Side-chain replacements in an antibody Fv designed against an Archaeoglobales DUF5619 protein

The starting design was an antibody Fv that sat across the helices and strands of a DUF5619 domain-containing protein from Archaeoglobales. All structures and binding outcomes here were predicted from models of the complex, and none was measured.

Target: MEVEVKIKDYEIDFEKATSLANSIASNFGEAMLLSWCDYKRGVRNPDVECCGENSWEIYAKNRGGNLKIKINEDYAFMFRIQ

Starting design: VH: DVQLQESGPSLVKPSQTLSLTCSVTGDSISSDDWSWIRKFPGNRLEYMGYVFNDEDTHYNPSLKSRISITRDTSKNQYYLDLNSVTTEDTATYYCANDLLDYWGQGTLVTVSA VL: DIVLTQSPATLSVTPGNSVSLSCRASQSVYFNLHWYQQKSHESPRLLIKYTFLRNSGIPSRFRGRGRGTRFRLSINSVETEDFGMYFCQQDFQTSVTFGGGTKLEIK

Modelled complex:
């Protein structure tokens, strides 16, 4: 499942993006944030040396990640919903 | 809910291997990373490492030559082995999940001759 | 290793007052800074993850802020159940370390 949020005329930062993503995810069940990527700053969590630029997403999918939330082209978050 | 419980010896002699078990209930251990953390006298916490599967482990570099974390999914348990212990390894040992939001109650292990 | 330095070591407060606890990292950890509470004879309890995200069931009087090397945990209107140890922890990249702790005690 993937949710994409487009926010026009407002530059959302990581703190607000994370809070928004968590709020959205909570509407689908008990949500656990597994991994994320900050494309603006090129930071990802976890930062795995192998597996290329999508390593954070593969990490989450291997651990039952079933919801991806994208905010603009700036942030993406992987959750496990139960 | 997820629950974790440490078990193992409370006393280990120097140069021996400290071996602990974490029993997990309420979730399958195959769905998360599972960590060991210890608290020294004086309230200092040290992250020891995690296991996800036999091929995906991560250890604190300060322990890398001495530590092994393994799991048994059929028993829903994971294990800590710390080799060649000294009195400086005396601590309360905790098991926890990867995000460190579910912790066991802790078990005190004393290393003494 | 990334060293986390917590201050003050001990903070005495009267219930109802507000406090702010400090955590400083020896190098940038981005937002990968988490806060725990540990009461006597209990396991650590995760309060705040990723600097500002309250864990499930954590009262809104706990608030985190910061970025990079400087972080704070605020507790508005401290309640009697809030006394105990508070630790910060970082997990930036391949490193995981804890701060030395701040003891919050009744004045």
């Amino acid at each position: 499942m993937e949710v994409e949020v487009k926010i026009k005329d407002y530059e959302i930062d990581f703190e607000k993006a994370t809070s928004l993503a968590n709020s959205i995810a909570s509407n689908f069940g008990e949500a656990m944030l597994l991994s994320w990527c900050d494309y603006k700053r090129g930071v990802r969590n976890p930062d795995v040396e192998c597996c290329g630029e999508n390593s954070w997403e593969i990490y989450a999918k291997n651990r039952g990640g079933n919801l991806k939330i994208k905010i603009n082209e700036d942030y993406a978050f992987m959750f496990r919903i139960q | 809910d997820v629950q974790l419980q440490e078990s193992g010896p409370s006393l280990v002699k120097p140069s021996q291997t400290l071996s602990l078990t974490c029993s997990v209930t309420g979730d399958s251990i195959s769905s998360d990373d599972w960590s060991w953390i210890r608290k020294f006298p004086g309230n200092r916490l040290e992250y020891m490492g995690y296991v996800f599967n036999d091929e995906d482990t991560h250890y604190n570099p300060s322990l890398k030559s001495r530590i092994s974390i393994t799991r048994d999914t059929s028993k829903n348990q994971y294990y800590l082995d710390l080799n060649s212990v000294t009195t400086e390894d005396t601590a309360t040992y905790y098991c926890a999940n990867d995000l460190l939001d579910y912790w066991g109650q802790g078990t005190l292990v004393t290393v003494s001759a | 290793d990334i060293v986390l330095t917590q201050s003050p070591a001990t903070l005495s407060v009267t219930p109802g007052n507000s406090v702010s606890l400090s955590c400083r990292a020896s190098q940038s950890v981005y937002f990968n800074l988490h806060w725990y509470q540990q009461k006597s004879h209990e396991s650590p309890r995760l309060l705040i993850k990723y600097t500002f995200l309250r864990n499930s069931g954590i009262p809104s009087r706990f608030r985190g802020r910061g970025r990079g090397t400087r972080f704070r945990l605020s507790i508005n209107s401290v309640e009697t159940e809030d006394f105990g140890m508070y630790f910060c922890q970082q997990d930036f990249q391949t490193s995981v370390t804890f701060g030395g702790g701040t003891k919050l005690e009744i004045k």

Numbering is sequential along each chain and follows no antibody scheme. Binder residues are marked heavy or light, and all others belong to the target.

The light chain supplied most of the aromatic packing. In CDR-L1, light Tyr30 lay against Trp36, Arg41 and Val43, and light Phe31 against Phe14. In CDR-L2, light Tyr50 covered Leu33 and Trp36, while light Phe52 rested on a helix at Phe14, Glu15 and Thr18. The heavy chain surrounded Arg63, with salt bridges from heavy Asp33 (CDR-H1) and heavy Asp56 (CDR-H2) and packing from heavy Phe52 (CDR-H2).

The first variant changed light tyrosine 30 to valine and light phenylalanine 52 to aspartate, and was predicted to bind far more weakly. It could not be placed reliably. Valine probably lacked the reach to cover Trp36, and aspartate would have put a negative charge beside Glu15.

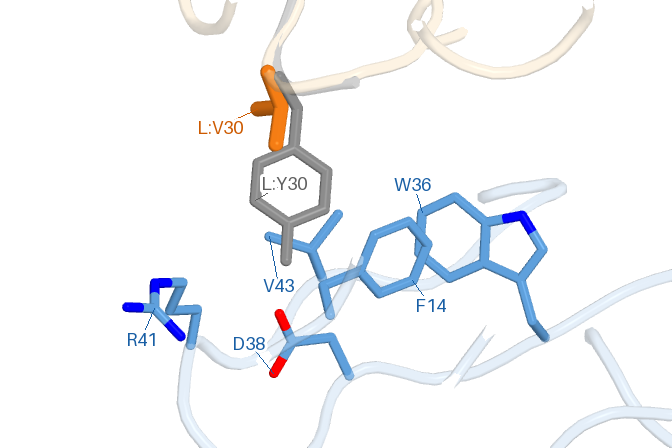
Light tyrosine 30 (gray) to valine (orange), overlaid on the earlier pose, with target Trp36, Asp38 and Val43 in blue. Dashes in these pictures mark polar contacts in a single prediction; the text counts only contacts that most of the models share.

Changing light tyrosine 50 to glycine and light phenylalanine 52 to tyrosine was expected to reduce affinity. The binding mode was uncertain, but glycine could replace neither the ring against Leu33 and Trp36 nor its hydrogen bond to Asn45.

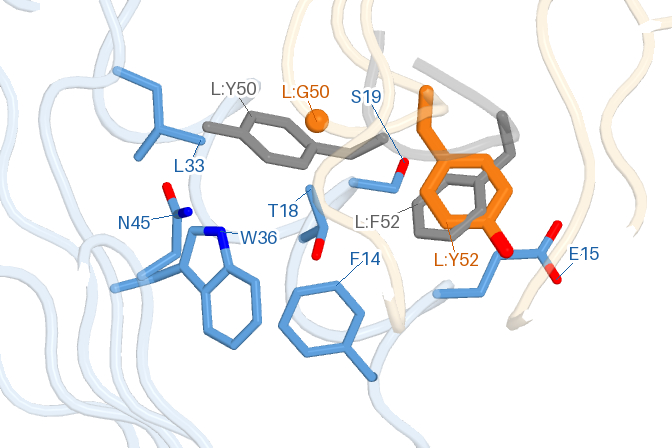
Light tyrosine 50 to glycine and phenylalanine 52 to tyrosine, with target Thr18, Leu33, Trp36 and Asn45.

Heavy aspartate 33 to asparagine, light tyrosine 30 to methionine and light phenylalanine 52 to tyrosine together underperformed in silico. No dependable complex emerged. Losing a charge beside Arg63, or the light Tyr30 hydroxyl that bonded to Asp38, may have contributed.

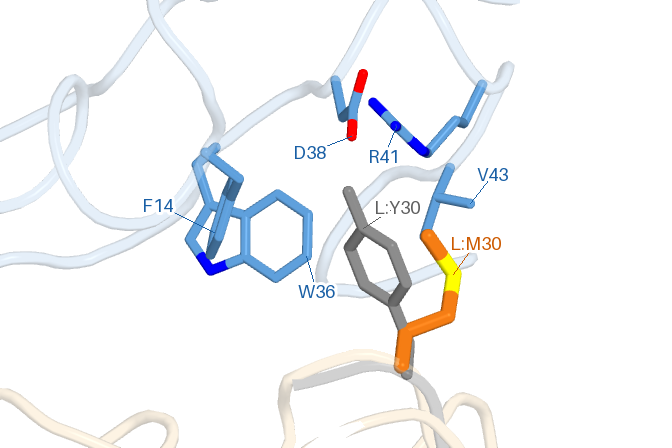
Light tyrosine 30 to methionine, overlaid on the earlier pose beside target Trp36, Asp38 and Val43.

Next came heavy leucine 99 to glutamine and heavy aspartate 101 to asparagine, both in CDR-H3, with light phenylalanine 31 to leucine. This variant was predicted to bind more tightly and became the current lead. Heavy Gln99 kept the packing on Met32, which heavy Asn101 now grazed. Light Leu31 reached Glu15 and Thr18 as well as Phe14, perhaps fitting the helix better than a flat ring. Hydrogen bonds to Asp38 and Asn45 were lost, but Trp36 gained one from light Asn32, along with packing from light Phe92.

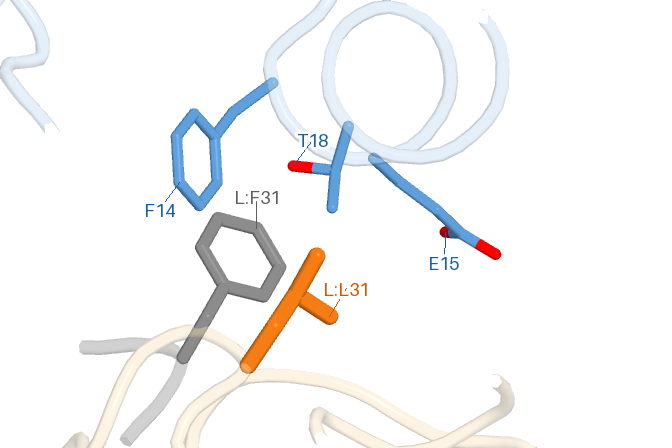
Light phenylalanine 31 to leucine, with target Phe14, Glu15 and Thr18.

On that background, light tyrosine 30 to glycine, light phenylalanine 52 to serine and light leucine 53 to phenylalanine were predicted to be very harmful. The Fv found no convincing orientation. Rings had been stripped from beside Trp36 and Thr18, and a larger residue near Asn22 apparently could not compensate.

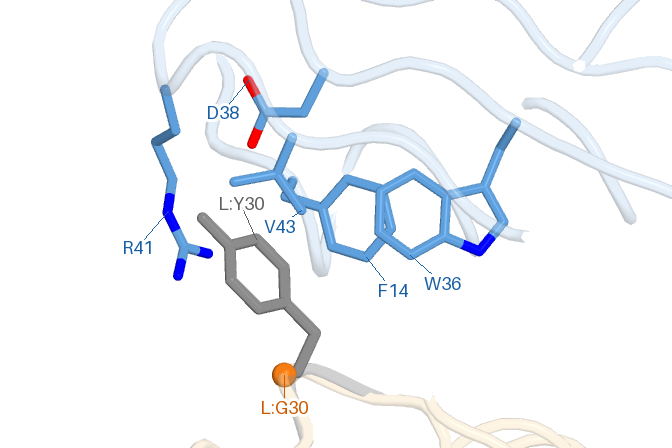
Light tyrosine 30 to glycine, with target Phe14, Trp36, Arg41 and Val43.

A variant pairing heavy serine 31 to asparagine (CDR-H1) with light aspartate 91 to asparagine (CDR-L3) underperformed in silico. Heavy Asn31 made a backbone hydrogen bond to Arg80, and light residue 91 still only brushed Asn45, so the contacts did not explain the decline.

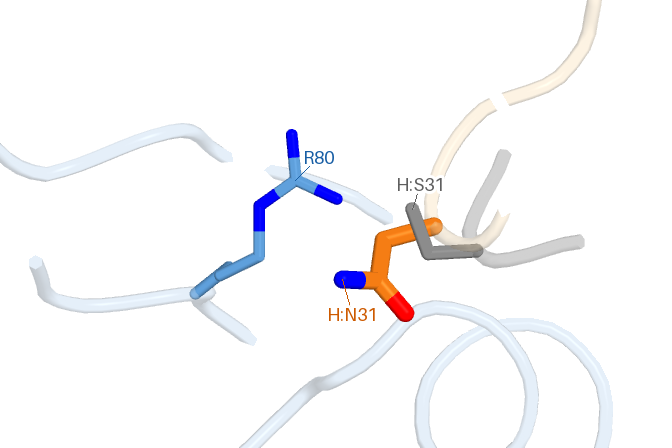
Heavy serine 31 to asparagine, with target Arg80.

Heavy phenylalanine 52 to histidine, light aspartate 91 to glutamate and light phenylalanine 92 to isoleucine were expected to reduce affinity sharply. The geometry was unresolved. The heavy ring had covered Asn62 and Arg63, and the light ring Trp36 and Val43, so poorer packing at either site was plausible.

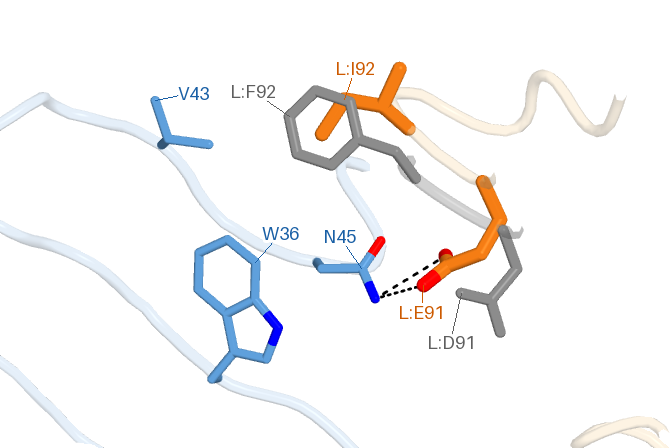
Light phenylalanine 92 to isoleucine and aspartate 91 to glutamate, with target Trp36, Val43 and Asn45.

In CDR-H1, heavy aspartate 32 to tyrosine and heavy aspartate 33 to leucine left predicted affinity about the same and were not kept. Heavy Asp33's salt bridge to Arg63 and hydrogen bond to Tyr59 disappeared, but both new side chains lay against Arg63. Packing may have offset the lost polar contacts.

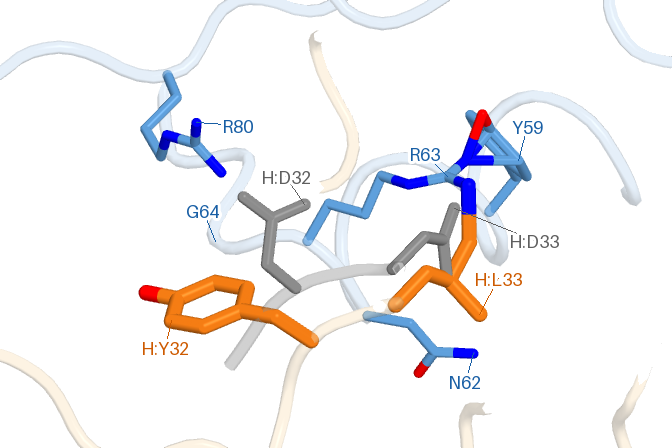
Heavy aspartate 32 to tyrosine and aspartate 33 to leucine, with target Tyr59, Arg63 and Arg80.

Heavy aspartate 56 to glutamate, with light asparagine 55 to histidine in CDR-L2, was expected to enhance affinity greatly, and this variant became the current lead. The direct contacts explained little: heavy Glu56 only skimmed Arg63 where there had been a salt bridge, and light His55 just reached Met32. Elsewhere, heavy Gln99 gained packing on Leu34, light Lys49 on Met32 and light Ser56 on Glu30, suggesting a closer seat along that strand.

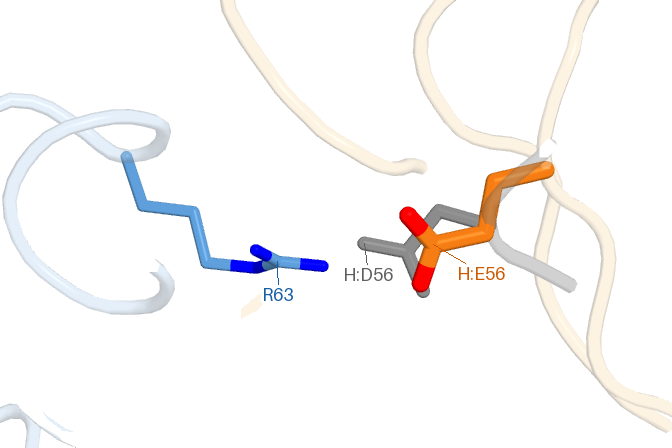
Heavy aspartate 56 to glutamate, with target Arg63.

With heavy phenylalanine 52 to threonine and light tyrosine 30 to lysine, the Fv was predicted to bind much more weakly than the current lead. Its placement was doubtful. Threonine was probably too short to cover Asn62 and Arg63, and lysine, despite nearby Asp38, may have suited Phe14, Trp36 and Val43 poorly.

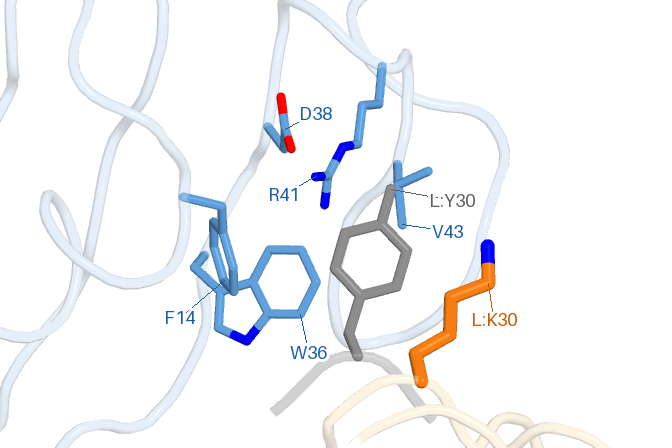
Light tyrosine 30 to lysine, with target Phe14, Trp36, Asp38 and Val43.

The combination of heavy phenylalanine 52 to leucine, heavy aspartate 98 to tyrosine (CDR-H3) and light phenylalanine 92 to methionine underperformed badly in silico. Light Met92 retained Trp36 and engaged Asn45, but left Val43. Heavy Leu52 scarcely reached Arg63, and heavy Tyr98 gave up a salt bridge to Arg80, so the hold on both arginines probably loosened.

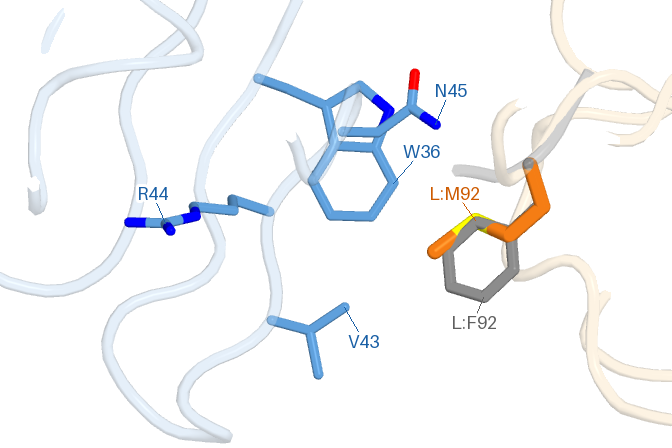
Light phenylalanine 92 to methionine, with target Trp36, Val43 and Asn45.

Another variant took heavy aspartate 33 to serine, heavy aspartate 98 to proline and light serine 56 to asparagine, a set predicted to be very harmful. Heavy Ser33 hydrogen-bonded to Arg63 while heavy Asp32 took over the salt bridge, and light Asn56 still bonded to Glu30. Heavy Pro98, however, lost Arg80, and heavy Gln99 came off Leu34, possibly because proline distorted CDR-H3.

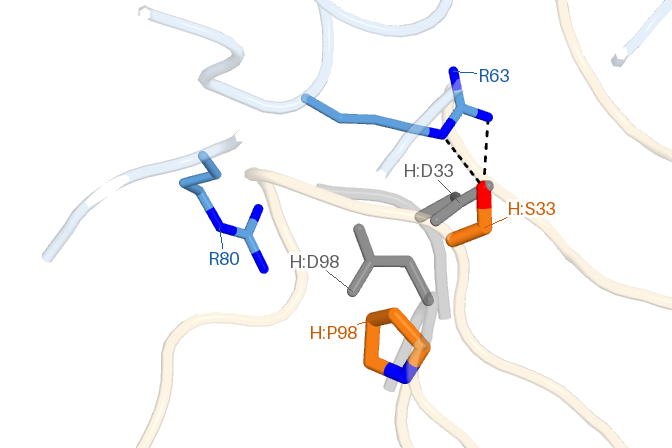
Heavy aspartate 33 to serine and aspartate 98 to proline, with target Arg63 and Arg80.

Pairing heavy phenylalanine 52 to leucine with light serine 56 to glycine was expected to reduce affinity. Leucine again failed to reproduce the ring's packing on Asn62 and Arg63, and glycine had no hydroxyl to offer Glu30. Either loss could have mattered.

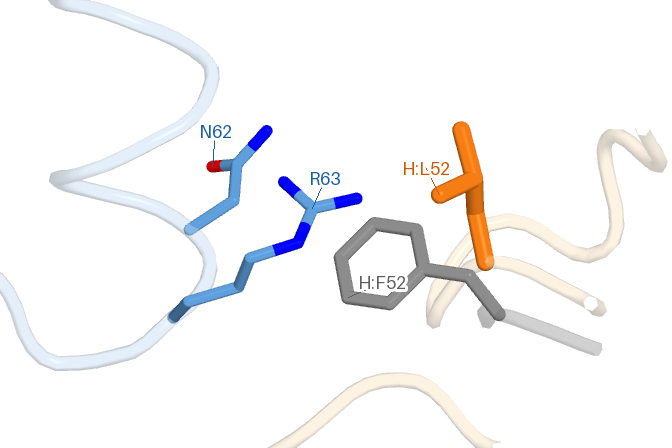
Heavy phenylalanine 52 to leucine, with target Asn62 and Arg63.

Heavy phenylalanine 52 to glutamate, with the reversion of heavy asparagine 101 to aspartate, gave a variant predicted to bind more weakly. New salt bridges joined heavy Asp101 to Arg80 and heavy Asp98 to Arg63, yet heavy Glu52 hardly met Arg63 and light Lys49 left Met32. Charge pairing seemed unable to repay the lost packing.

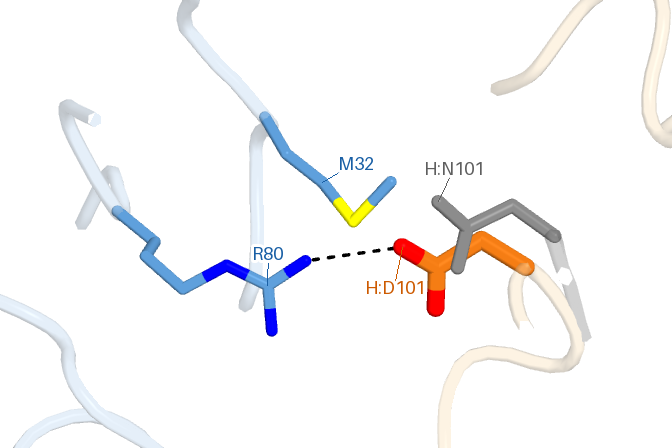
Heavy asparagine 101 to aspartate, with target Met32 and Arg80.

Heavy phenylalanine 52 to tyrosine, light lysine 49 to arginine in the framework and light phenylalanine 92 to arginine were together expected to reduce affinity greatly. The first two kept their packing and added hydrogen bonds. Light Arg92 abandoned Trp36 and Val43 for the backbone of Arg44, making it the likeliest cause, although other light-chain contacts also shifted.

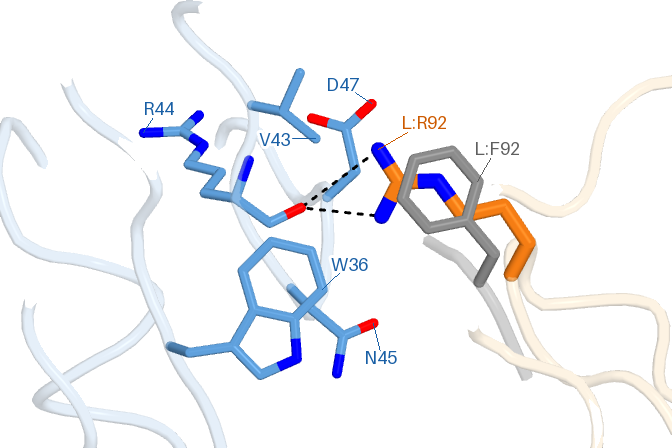
Light phenylalanine 92 to arginine, with target Trp36, Val43 and Arg44.

Changing light leucine 31 to isoleucine and light phenylalanine 92 to leucine was predicted to be strongly harmful. Light Ile31 stayed on Phe14 and Thr18, trading Glu15 for Trp36, whereas light Leu92 lost Trp36 and Val43 and merely grazed Asn45. Hydrophobic character alone appeared insufficient there without the ring's reach.

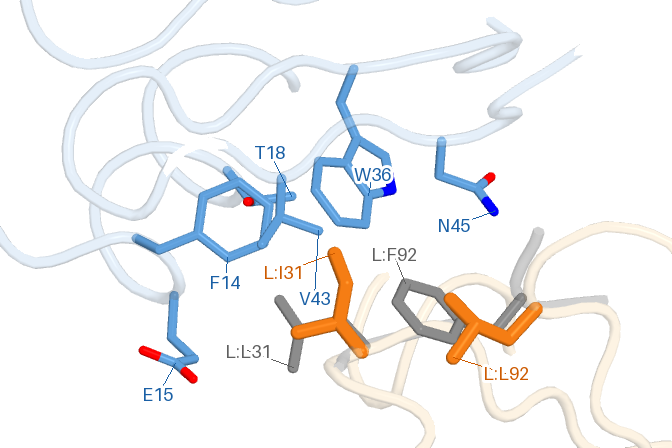
Light leucine 31 to isoleucine and phenylalanine 92 to leucine, with target Phe14, Thr18, Trp36 and Val43.

The variant carrying light tyrosine 50 to arginine and light serine 56 to asparagine underperformed by a wide margin in silico. Light Arg50 still lay on Leu33 but lost the hydrogen bond to its backbone, and light Asn56 let go of Glu30. Packing on Met32 and Leu34 also fell away, suggesting a looser fit along the strand.

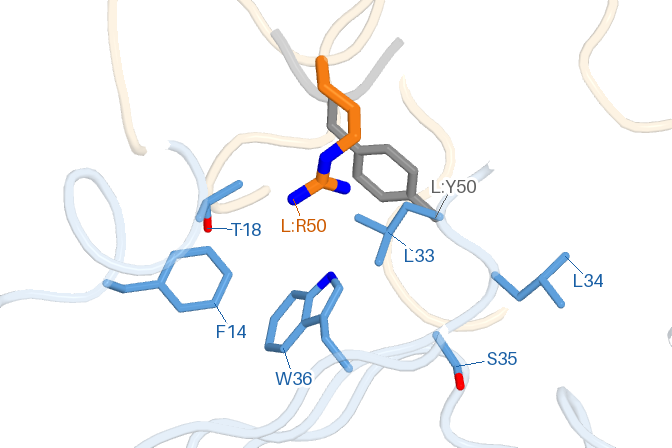
Light tyrosine 50 to arginine, with target Leu33, Leu34 and Trp36.

Heavy serine 31 to asparagine with heavy aspartate 33 to glycine was predicted to be helpful, and both were kept. Heavy Asn31 remained peripheral, and heavy Gly33 gave up the salt bridge to Arg63, which heavy Asp98 now supplied. Heavy Gln99 gained a hydrogen bond to Tyr59, and light Tyr50 one to the backbone of Leu34. Since the same asparagine had appeared in an underperforming variant, glycine may have been the useful part, perhaps by making room for CDR-H3, but it was never tested alone.

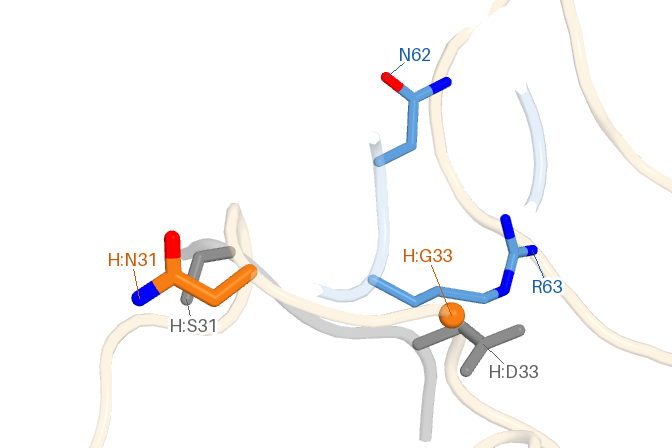
Heavy serine 31 to asparagine and aspartate 33 to glycine, with target Asn62 and Arg63.

That variant was the best overall, with a confidently modeled interface, and was predicted to bind far more tightly than the start. It carried heavy Asn31, Gly33, Glu56, Gln99 and Asn101, and light Leu31 and His55.

Final design: VH: DVQLQESGPSLVKPSQTLSLTCSVTGDSISNDGWSWIRKFPGNRLEYMGYVFNDEETHYNPSLKSRISITRDTSKNQYYLDLNSVTTEDTATYYCANDQLNYWGQGTLVTVSA VL: DIVLTQSPATLSVTPGNSVSLSCRASQSVYLNLHWYQQKSHESPRLLIKYTFLRHSGIPSRFRGRGRGTRFRLSINSVETEDFGMYFCQQDFQTSVTFGGGTKLEIK

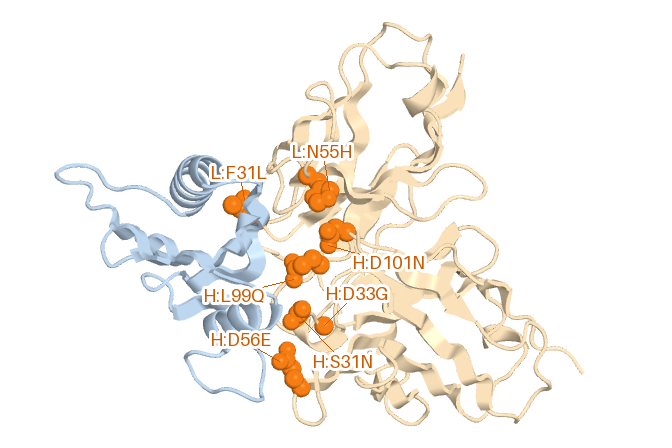
The final complex, with the target pale blue, the binder pale orange and side chains that differ from the start as orange spheres.

Because replacements always came in groups, the preferences at single positions are inferences. The predictions favored aromatic rings over the target's exposed nonpolar surface: light Tyr30 and Phe92 on the Trp36 and Val43 patch, light Tyr50 on Leu33, and light Phe52 beside light Leu31 on the helix around Thr18. They also favored a ring at heavy 52, against Asn62. Along the strand from Glu30 to Leu34 they favored neutral polar side chains able to pack, namely heavy Gln99, heavy Asn101 and light Ser56. Arg63 ended with acidic partners in heavy Glu56 and heavy Asp98, while heavy 33 needed no acid.

The changes to avoid were those that exchanged these rings for small, aliphatic or charged residues, or removed the acid at heavy 98 or the serine at light 56. Every variant that did so was predicted to bind more weakly, even when it gained hydrogen bonds or salt bridges elsewhere.